# Fitting a nanobody to the helices of an Hpt domain

How can a binder cover greasy side chains while satisfying the charged and polar groups among them? That is the problem posed by this largely helical site on an Hpt domain protein from Rhodobacterales, where phenylalanines and leucines mix with glutamates and arginines.

Target: MIDWDRVQELRDEIGVEDFDEVVELFLDEVEEAIARLRAAPELSTLEADLHFLKGSALNLGFETFSQLCQAGEAASAAGKAATVDLSAILNAFADSKVAFEQKLAAA

Starting nanobody: QVQLQESGGGLVQAGGSLRLSCAKSGRKYRLMRYGWFRQAPGKEREFVAAINWLSGKTNYADSVKGRFTILRDKGMNTAYLQMNSLEPEDTAVYYCAADVLIHISEDDFFFWGQGTQVTVSS

Structure prediction before any mutation:
Amino acid sequence: MIDWDRVQELRDEIGVEDFDEVVELFLDEVEEAIARLRAAPELSTLEADLHFLKGSALNLGFETFSQLCQAGEAASAAGKAATVDLSAILNAFADSKVAFEQKLAAA
Amino acid sequence: QVQLQESGGGLVQAGGSLRLSCAKSGRKYRLMRYGWFRQAPGKEREFVAAINWLSGKTNYADSVKGRFTILRDKGMNTAYLQMNSLEPEDTAVYYCAADVLIHISEDDFFFWGQGTQVTVSS
């Protein structure tokens, strides 16, 4: 679900002092995009939206969620945006966020 | 939608300097990596430079090290390529590229500009 080696790489790259702020920025941007997709998905921009979610998720190590975003991005690029399972994507994010925050709190 | 617009290209004599700018428009997507690529006539597009938007860490092609500098201005939401000691071999169309991924290979950028011509005369 979470690639914890990737999380450590991010911390090393941006610095321990900035890590929490950067994680918060990524989560805020992803949650804003998730809220837009939940409330009013736009098929015409779905490829770019899912590319953004995939990229932000990979930066945070959200491997399972990013794989679903990748599949949806590919379907959208092929003209099949209407077939994207948005509910699965939204649920995967919720599960990944819980797991991510639980481990950070235990550290 | 994200759009990248290059500017600052033109004609310059060998040994001269140019600064290219890449402005991001559109409010969606925080872009985390910017790069410059170039394509000379009859050649494949090649990597020039990249910068991590957050850390400021840079990477350069060997052919431009010491002569070119990639810069960022977070306040202006703009990336730059300072090109010094220009040679005729630097003549090409220069493209700005960007992505949301911090760790991206040189050829995996998702967002691309339209390109700006740089011509270096003898």

All structures and binding effects here come from evaluating computer models, not from measurement. Numbering is sequential along each chain, and CDR1 to CDR3 are the nanobody's binding loops. Residues belong to the binder unless assigned to the target.

## Mutant 1

Problem: What does Arg30→Lys + Asp99→Pro, in CDR1 and CDR3, do to the starting design?

Solution: Predicted affinity decreases. Arg30 forms a salt bridge with target Glu29, and Asp99 hydrogen-bonds to target His51. Proline cannot replace that bond, a possible cause, though the mutant has no reliable modelled placement.

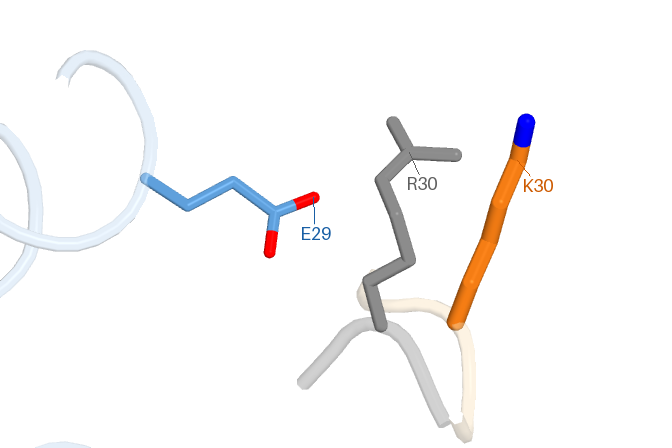
Arg30→Lys overlaid on the earlier pose near target Glu29, with the old side chain gray, the new orange and the target blue. In every panel, a dashed line is a polar contact in that particular model; the description keeps to bonds found in a majority of the models.

## Mutant 2

Problem: How does trading rings for charges, Tyr29→Arg + Phe110→Arg, fare?

Solution: It underperforms in silico, with uncertain geometry. Tyr29 hydrogen-bonds to target Asp49 and rests on target Phe52, while CDR3's Phe110 meets target His51. Flexible arginines may reproduce this ring packing poorly.

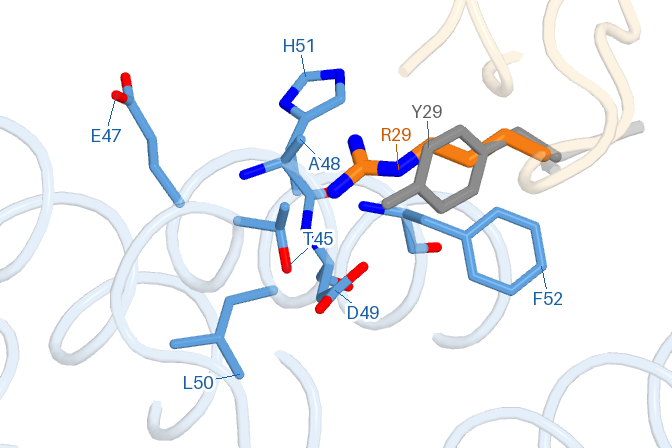
Tyr29→Arg overlaid on the earlier pose near target Asp49 and Phe52.

## Mutant 3

Problem: What follows from Lys28→Thr + Tyr29→Phe in CDR1?

Solution: Predicted affinity falls, and docking is unresolved. Threonine removes a positive charge near target Arg36, but phenylalanine lacks a hydroxyl for target Asp49. That loss may outweigh any relief from repulsion.

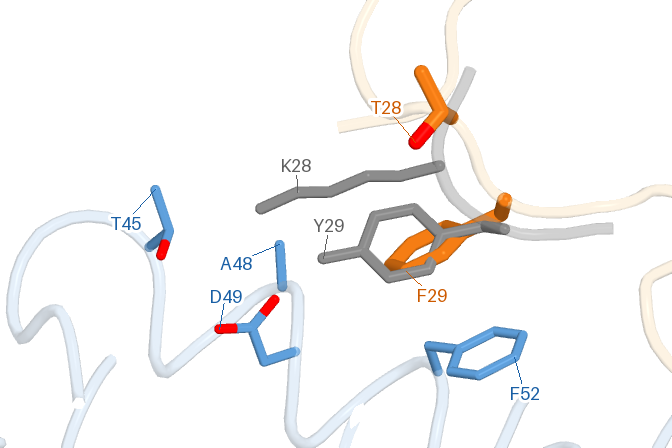
Lys28→Thr + Tyr29→Phe with target Asp49 and Phe52.

## Mutant 4

Problem: Does Arg30→Tyr + Phe110→Leu help or hurt?

Solution: The mutant underperforms in silico. It gives up the charge paired with target Glu29 and the ring against target His51. Either could matter, and its own contacts are uncertain.

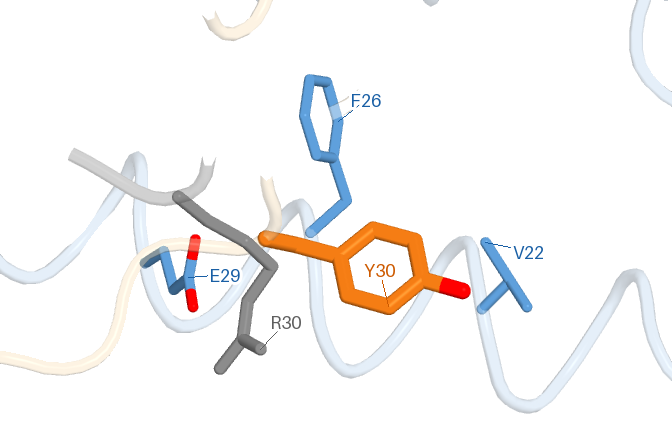
Arg30→Tyr with target Val22, Phe26 and Glu29.

## Mutant 5

Problem: What does Val100→Pro + Ile102→Met do in CDR3?

Solution: Predicted affinity increases, and both swaps carry forward. Pro100 keeps valine's contacts with target Phe52 and Gly55 and adds target His51. Met102 still touches target Phe26 and also reaches target Leu10. Both retain backbone hydrogen bonds to target Asn59, and Arg27 gains a salt bridge to target Asp49. Fuller packing and a stiffer loop may both contribute.

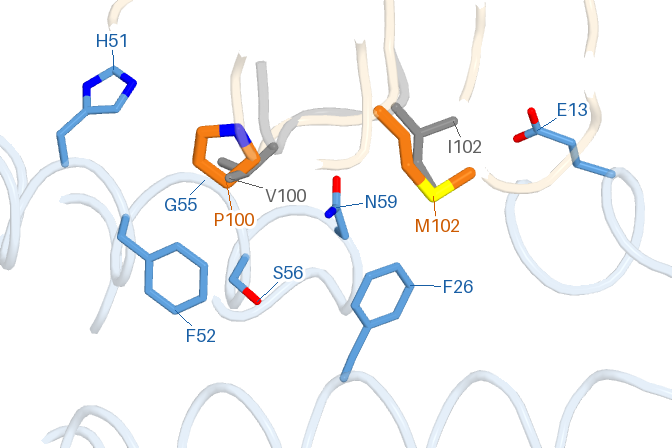
Val100→Pro + Ile102→Met with target Phe26, His51, Phe52 and Asn59.

## Mutant 6

Problem: How does Met32→Arg + Phe110→Leu compare with the best design so far?

Solution: Predicted affinity decreases sharply, and no dependable pose emerges. CDR1's Met32 lies against target Phe26, and Phe110 against target Glu47, Ala48 and His51. Burying a charge or shrinking the latter contact could be costly.

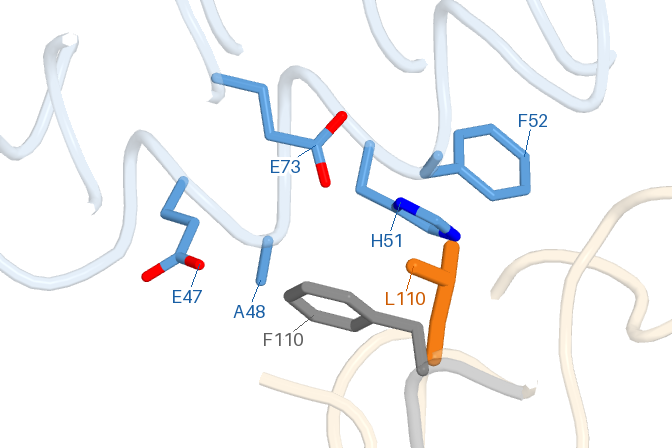
Phe110→Leu overlaid on the earlier pose near target Glu47, Ala48 and His51.

## Mutant 7

Problem: What is the effect of Tyr29→Ile + Asp99→Pro?

Solution: It underperforms badly in silico. Its placement is unclear, but neither new side chain can supply the hydrogen bonds to target Asp49 and His51, which plausibly contributes.

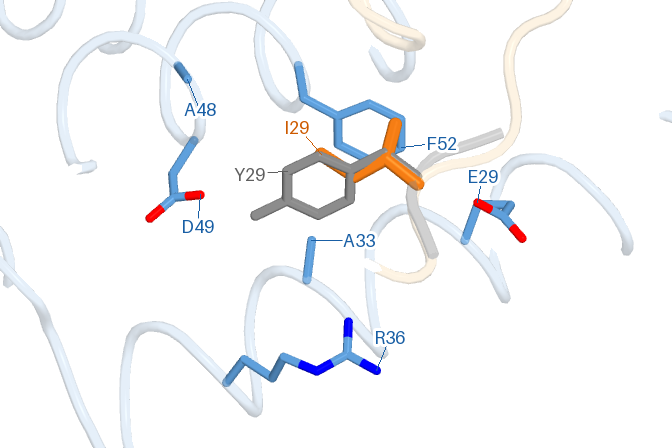
Tyr29→Ile overlaid on the earlier pose near target Asp49 and Phe52.

## Mutant 8

Problem: How does Asn52→Tyr + Met102→Leu, in CDR2 and CDR3, perform?

Solution: Predicted affinity drops steeply, without a trustworthy pose. Asn52 only grazes target Glu13, whereas Met102 fits against target Leu10, Phe26 and Asn59. Tyrosine may crowd the interface, or leucine may lack methionine's reach.

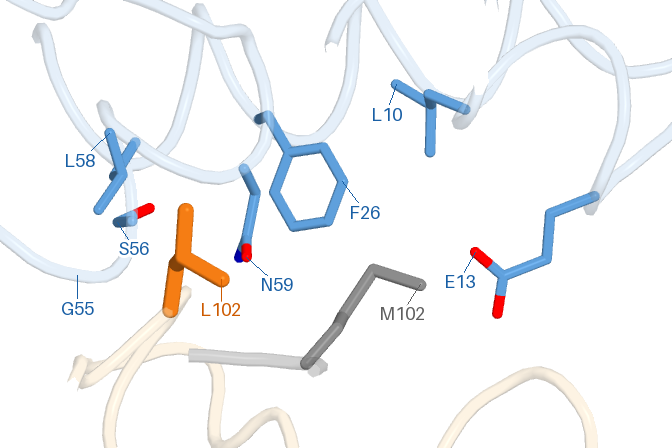
Met102→Leu overlaid on the earlier pose near target Leu10, Phe26 and Asn59.

## Mutant 9

Problem: What comes of Arg30→His + Lys57→Arg?

Solution: This pair outperforms in silico and is kept. His30 replaces the salt bridge to target Glu29 with a hydrogen bond, preserving the backbone bond and packing. Neither residue at CDR2 position 57 touches the target consistently, and Met102 loses contact with target Phe26. The contacts do not readily explain the gain.

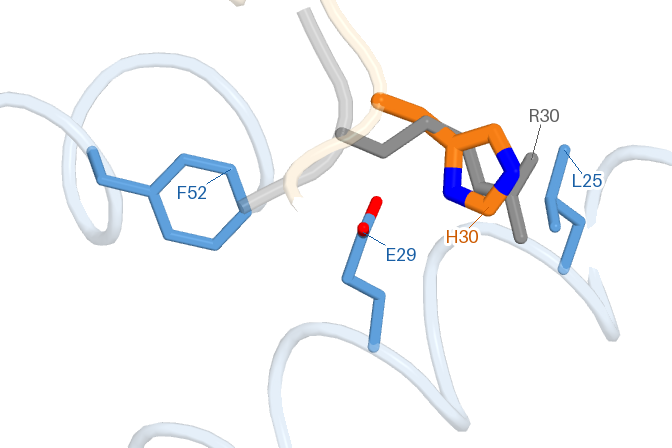
Arg30→His with target Leu25 and Glu29.

## Mutant 10

Problem: Which way does Tyr29→Asn + Leu101→Ile move the prediction?

Solution: Predicted affinity decreases greatly, leaving the pose in doubt. Asparagine probably cannot cover target Phe52 as tyrosine does, and isoleucine's branching may disturb CDR3's fit against target Gly55 and Leu58.

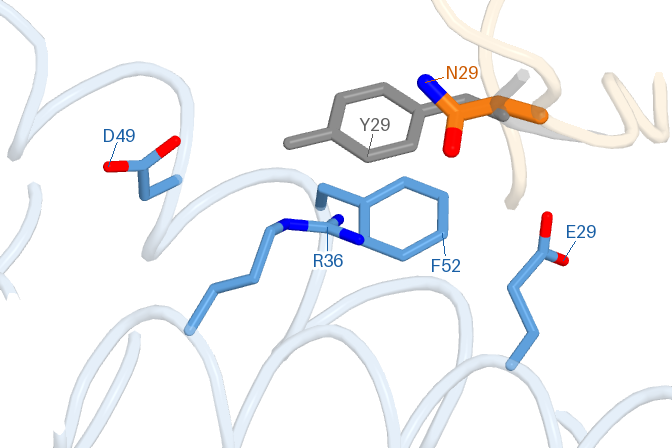
Tyr29→Asn overlaid on the earlier pose near target Asp49 and Phe52.

## Mutant 11

Problem: What happens with Leu101→Asp + His103→Tyr in CDR3?

Solution: Predicted affinity increases, so both swaps stay. Asp101 still touches target Gly55 but trades packing on target Leu58 for a salt bridge with target Arg6. Tyr103 leans on that same arginine, giving up histidine's hydrogen bond to target Glu13. A carboxylate and a ring seem well matched to arginine's flat, positive tip.

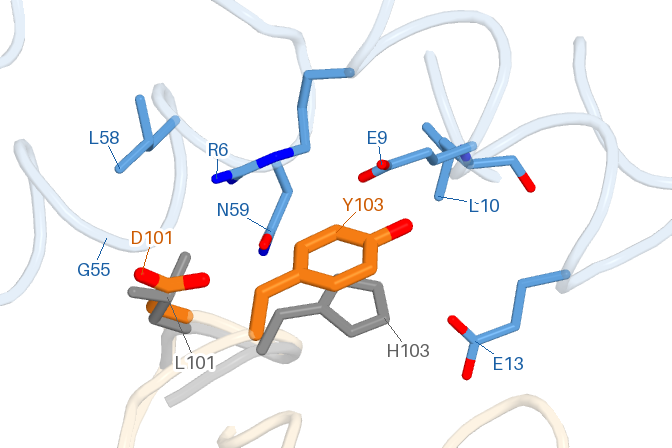
Leu101→Asp + His103→Tyr with target Arg6, Glu13 and Leu58.

## Mutant 12

Problem: How does His30→Leu + Pro100→Val fare?

Solution: It underperforms heavily in silico. Leu30 settles against target Leu25 and Phe26, losing the side-chain hydrogen bond to target Glu29. Val100 misses target His51, and Arg27's bridge to target Asp49 disappears. The new greasy contacts apparently cannot compensate.

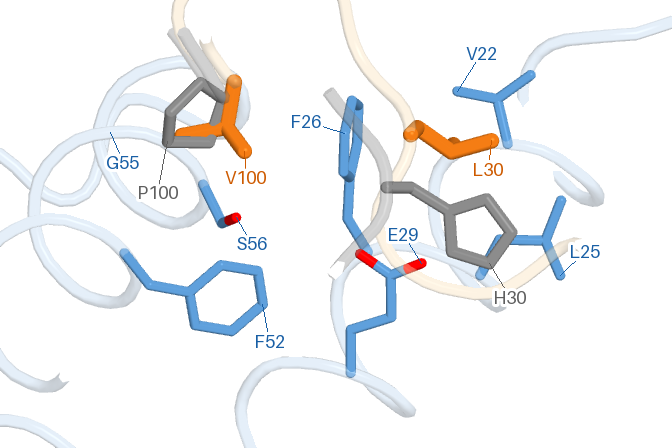
His30→Leu + Pro100→Val with target Leu25, Phe26, Glu29 and Phe52.

## Mutant 13

Problem: What does Asn52→Lys + Met102→Trp change?

Solution: Predicted affinity decreases. Asn52 by now hydrogen-bonds to target Glu13, whereas lysine finds no lasting partner. Trp102 reaches target Ile14 but stops packing against target Leu10 and Asn59, although its backbone bond survives. These losses seem to outweigh contacts gained elsewhere.

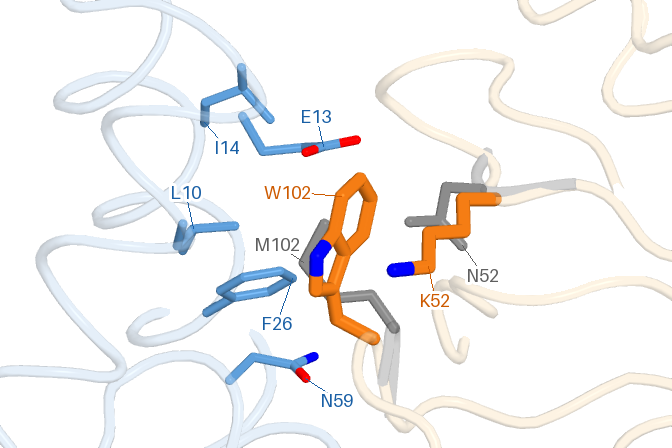
Asn52→Lys + Met102→Trp with target Leu10, Glu13, Ile14 and Asn59.

## Mutant 14

Problem: What results from adding acids with Asn52→Asp + Pro100→Glu?

Solution: The mutant falls far behind in silico and cannot be placed reliably. Asp52 may repel target Glu13, while Glu100 would put a charge where proline nestles against target Phe52 and Gly55.

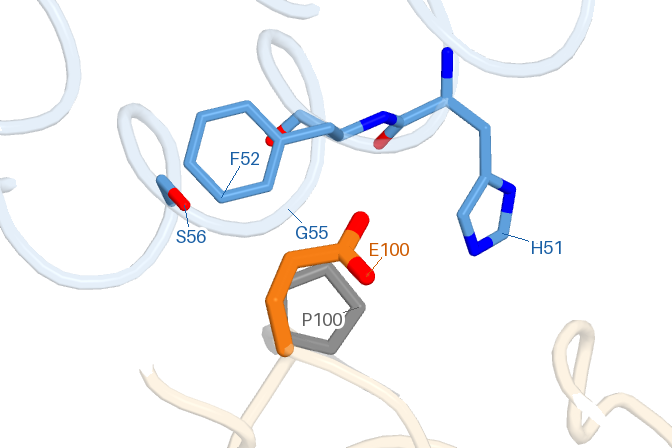
Pro100→Glu with target His51, Phe52 and Gly55.

## Mutant 15

Problem: How does Lys28→Pro + Met32→Gln in CDR1 compare?

Solution: It outperforms in silico, becoming the best design so far. Position 28 still just brushes target Glu29, and Gln32 lies against target Phe26 as methionine did. The unchanged contacts offer no explanation, though proline might steady the loop.

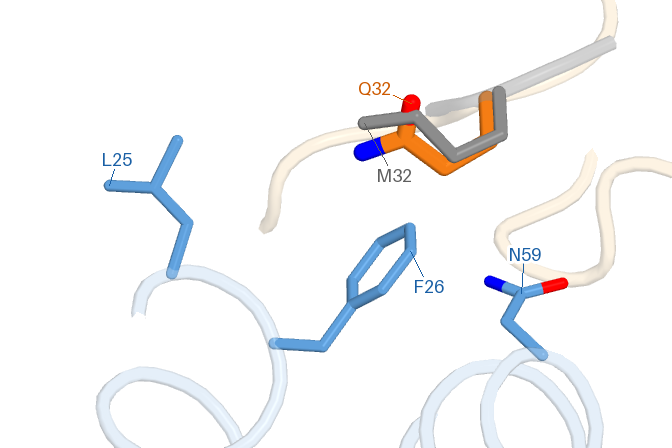
Met32→Gln with target Leu25, Phe26 and Asn59.

## Mutant 16

Problem: What is expected of Ser55→Asp + Pro100→Ile?

Solution: A large decrease in predicted affinity follows, with no settled pose. CDR2's Ser55 hydrogen-bonds to target Glu13, which aspartate would probably repel. Isoleucine may also fit poorly in proline's place beside target His51 and Phe52.

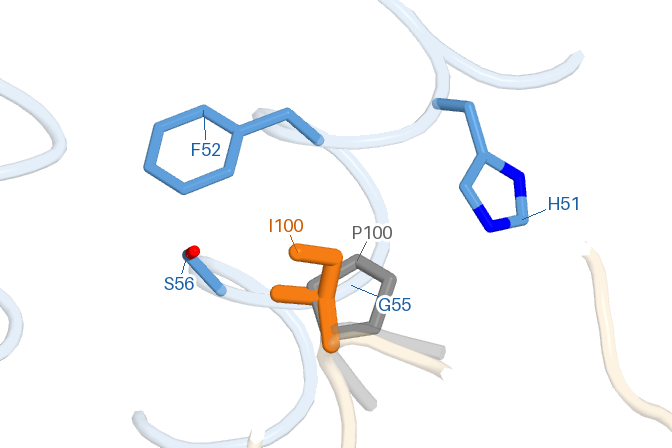
Pro100→Ile with target His51, Phe52 and Gly55.

## Mutant 17

Problem: Where does His30→Arg + Asp101→Asn lead?

Solution: Predicted affinity is about level, and neither swap is adopted. Arg30 loses the side-chain hydrogen bond to target Glu29 but touches target Leu25. Asn101 forfeits the bridge to target Arg6, and Tyr103 loses hydrogen bonds to target Glu9 and Glu13. These bonds may be dispensable, or offset by the new packing.

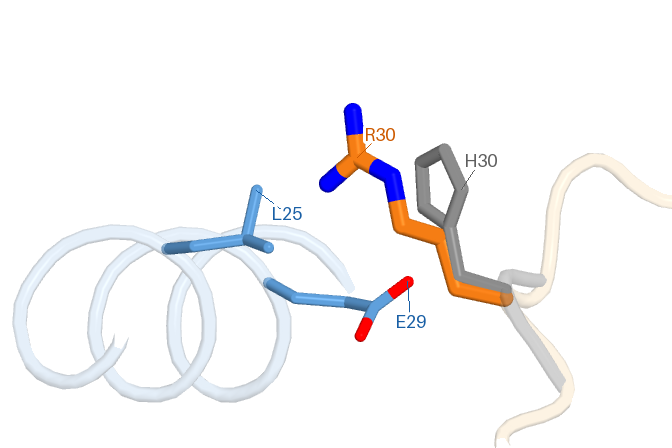
His30→Arg with target Leu25 and Glu29.

## What this target wants

Mutant 15 is best overall, far ahead of the start in silico. It combines the swaps of mutants 5, 9, 11 and 15.

Final sequence: QVQLQESGGGLVQAGGSLRLSCAKSGRPYHLQRYGWFRQAPGKEREFVAAINWLSGRTNYADSVKGRFTILRDKGMNTAYLQMNSLEPEDTAVYYCAADPDMYISEDDFFFWGQGTQVTVSS

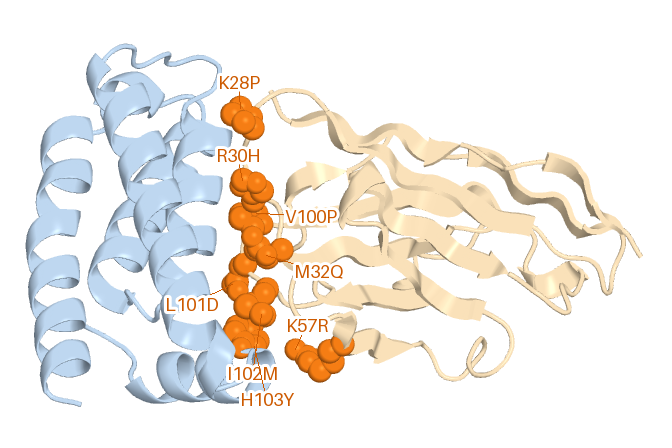
The final complex, with the target pale blue, the binder pale orange and side chains changed from the start as orange spheres.

Because swaps came in pairs, individual preferences remain inferences. In CDR3, the predictions favor compact Pro100 against target His51, Phe52 and Gly55, and flexible Met102 reaching target Leu10, both with backbone bonds to target Asn59. They favor keeping Asp99 and aromatic Phe110 beside target His51. Asp101 and Tyr103 suit target Arg6, although the salt bridge appears optional.

In CDR1, they favor Tyr29's ring and hydroxyl for target Phe52 and Asp49, Arg27's charge near that aspartate, histidine or arginine at 30 facing target Glu29, and an uncharged residue at 32 against target Phe26. In CDR2, small, neutral Asn52 and Ser55 hydrogen-bond to target Glu13, which Arg57 also engages in the final model.

The predictions argue against acids beside target Glu13, removing the rings at 29 or 110, proline at 99, and replacing Pro100 or Met102.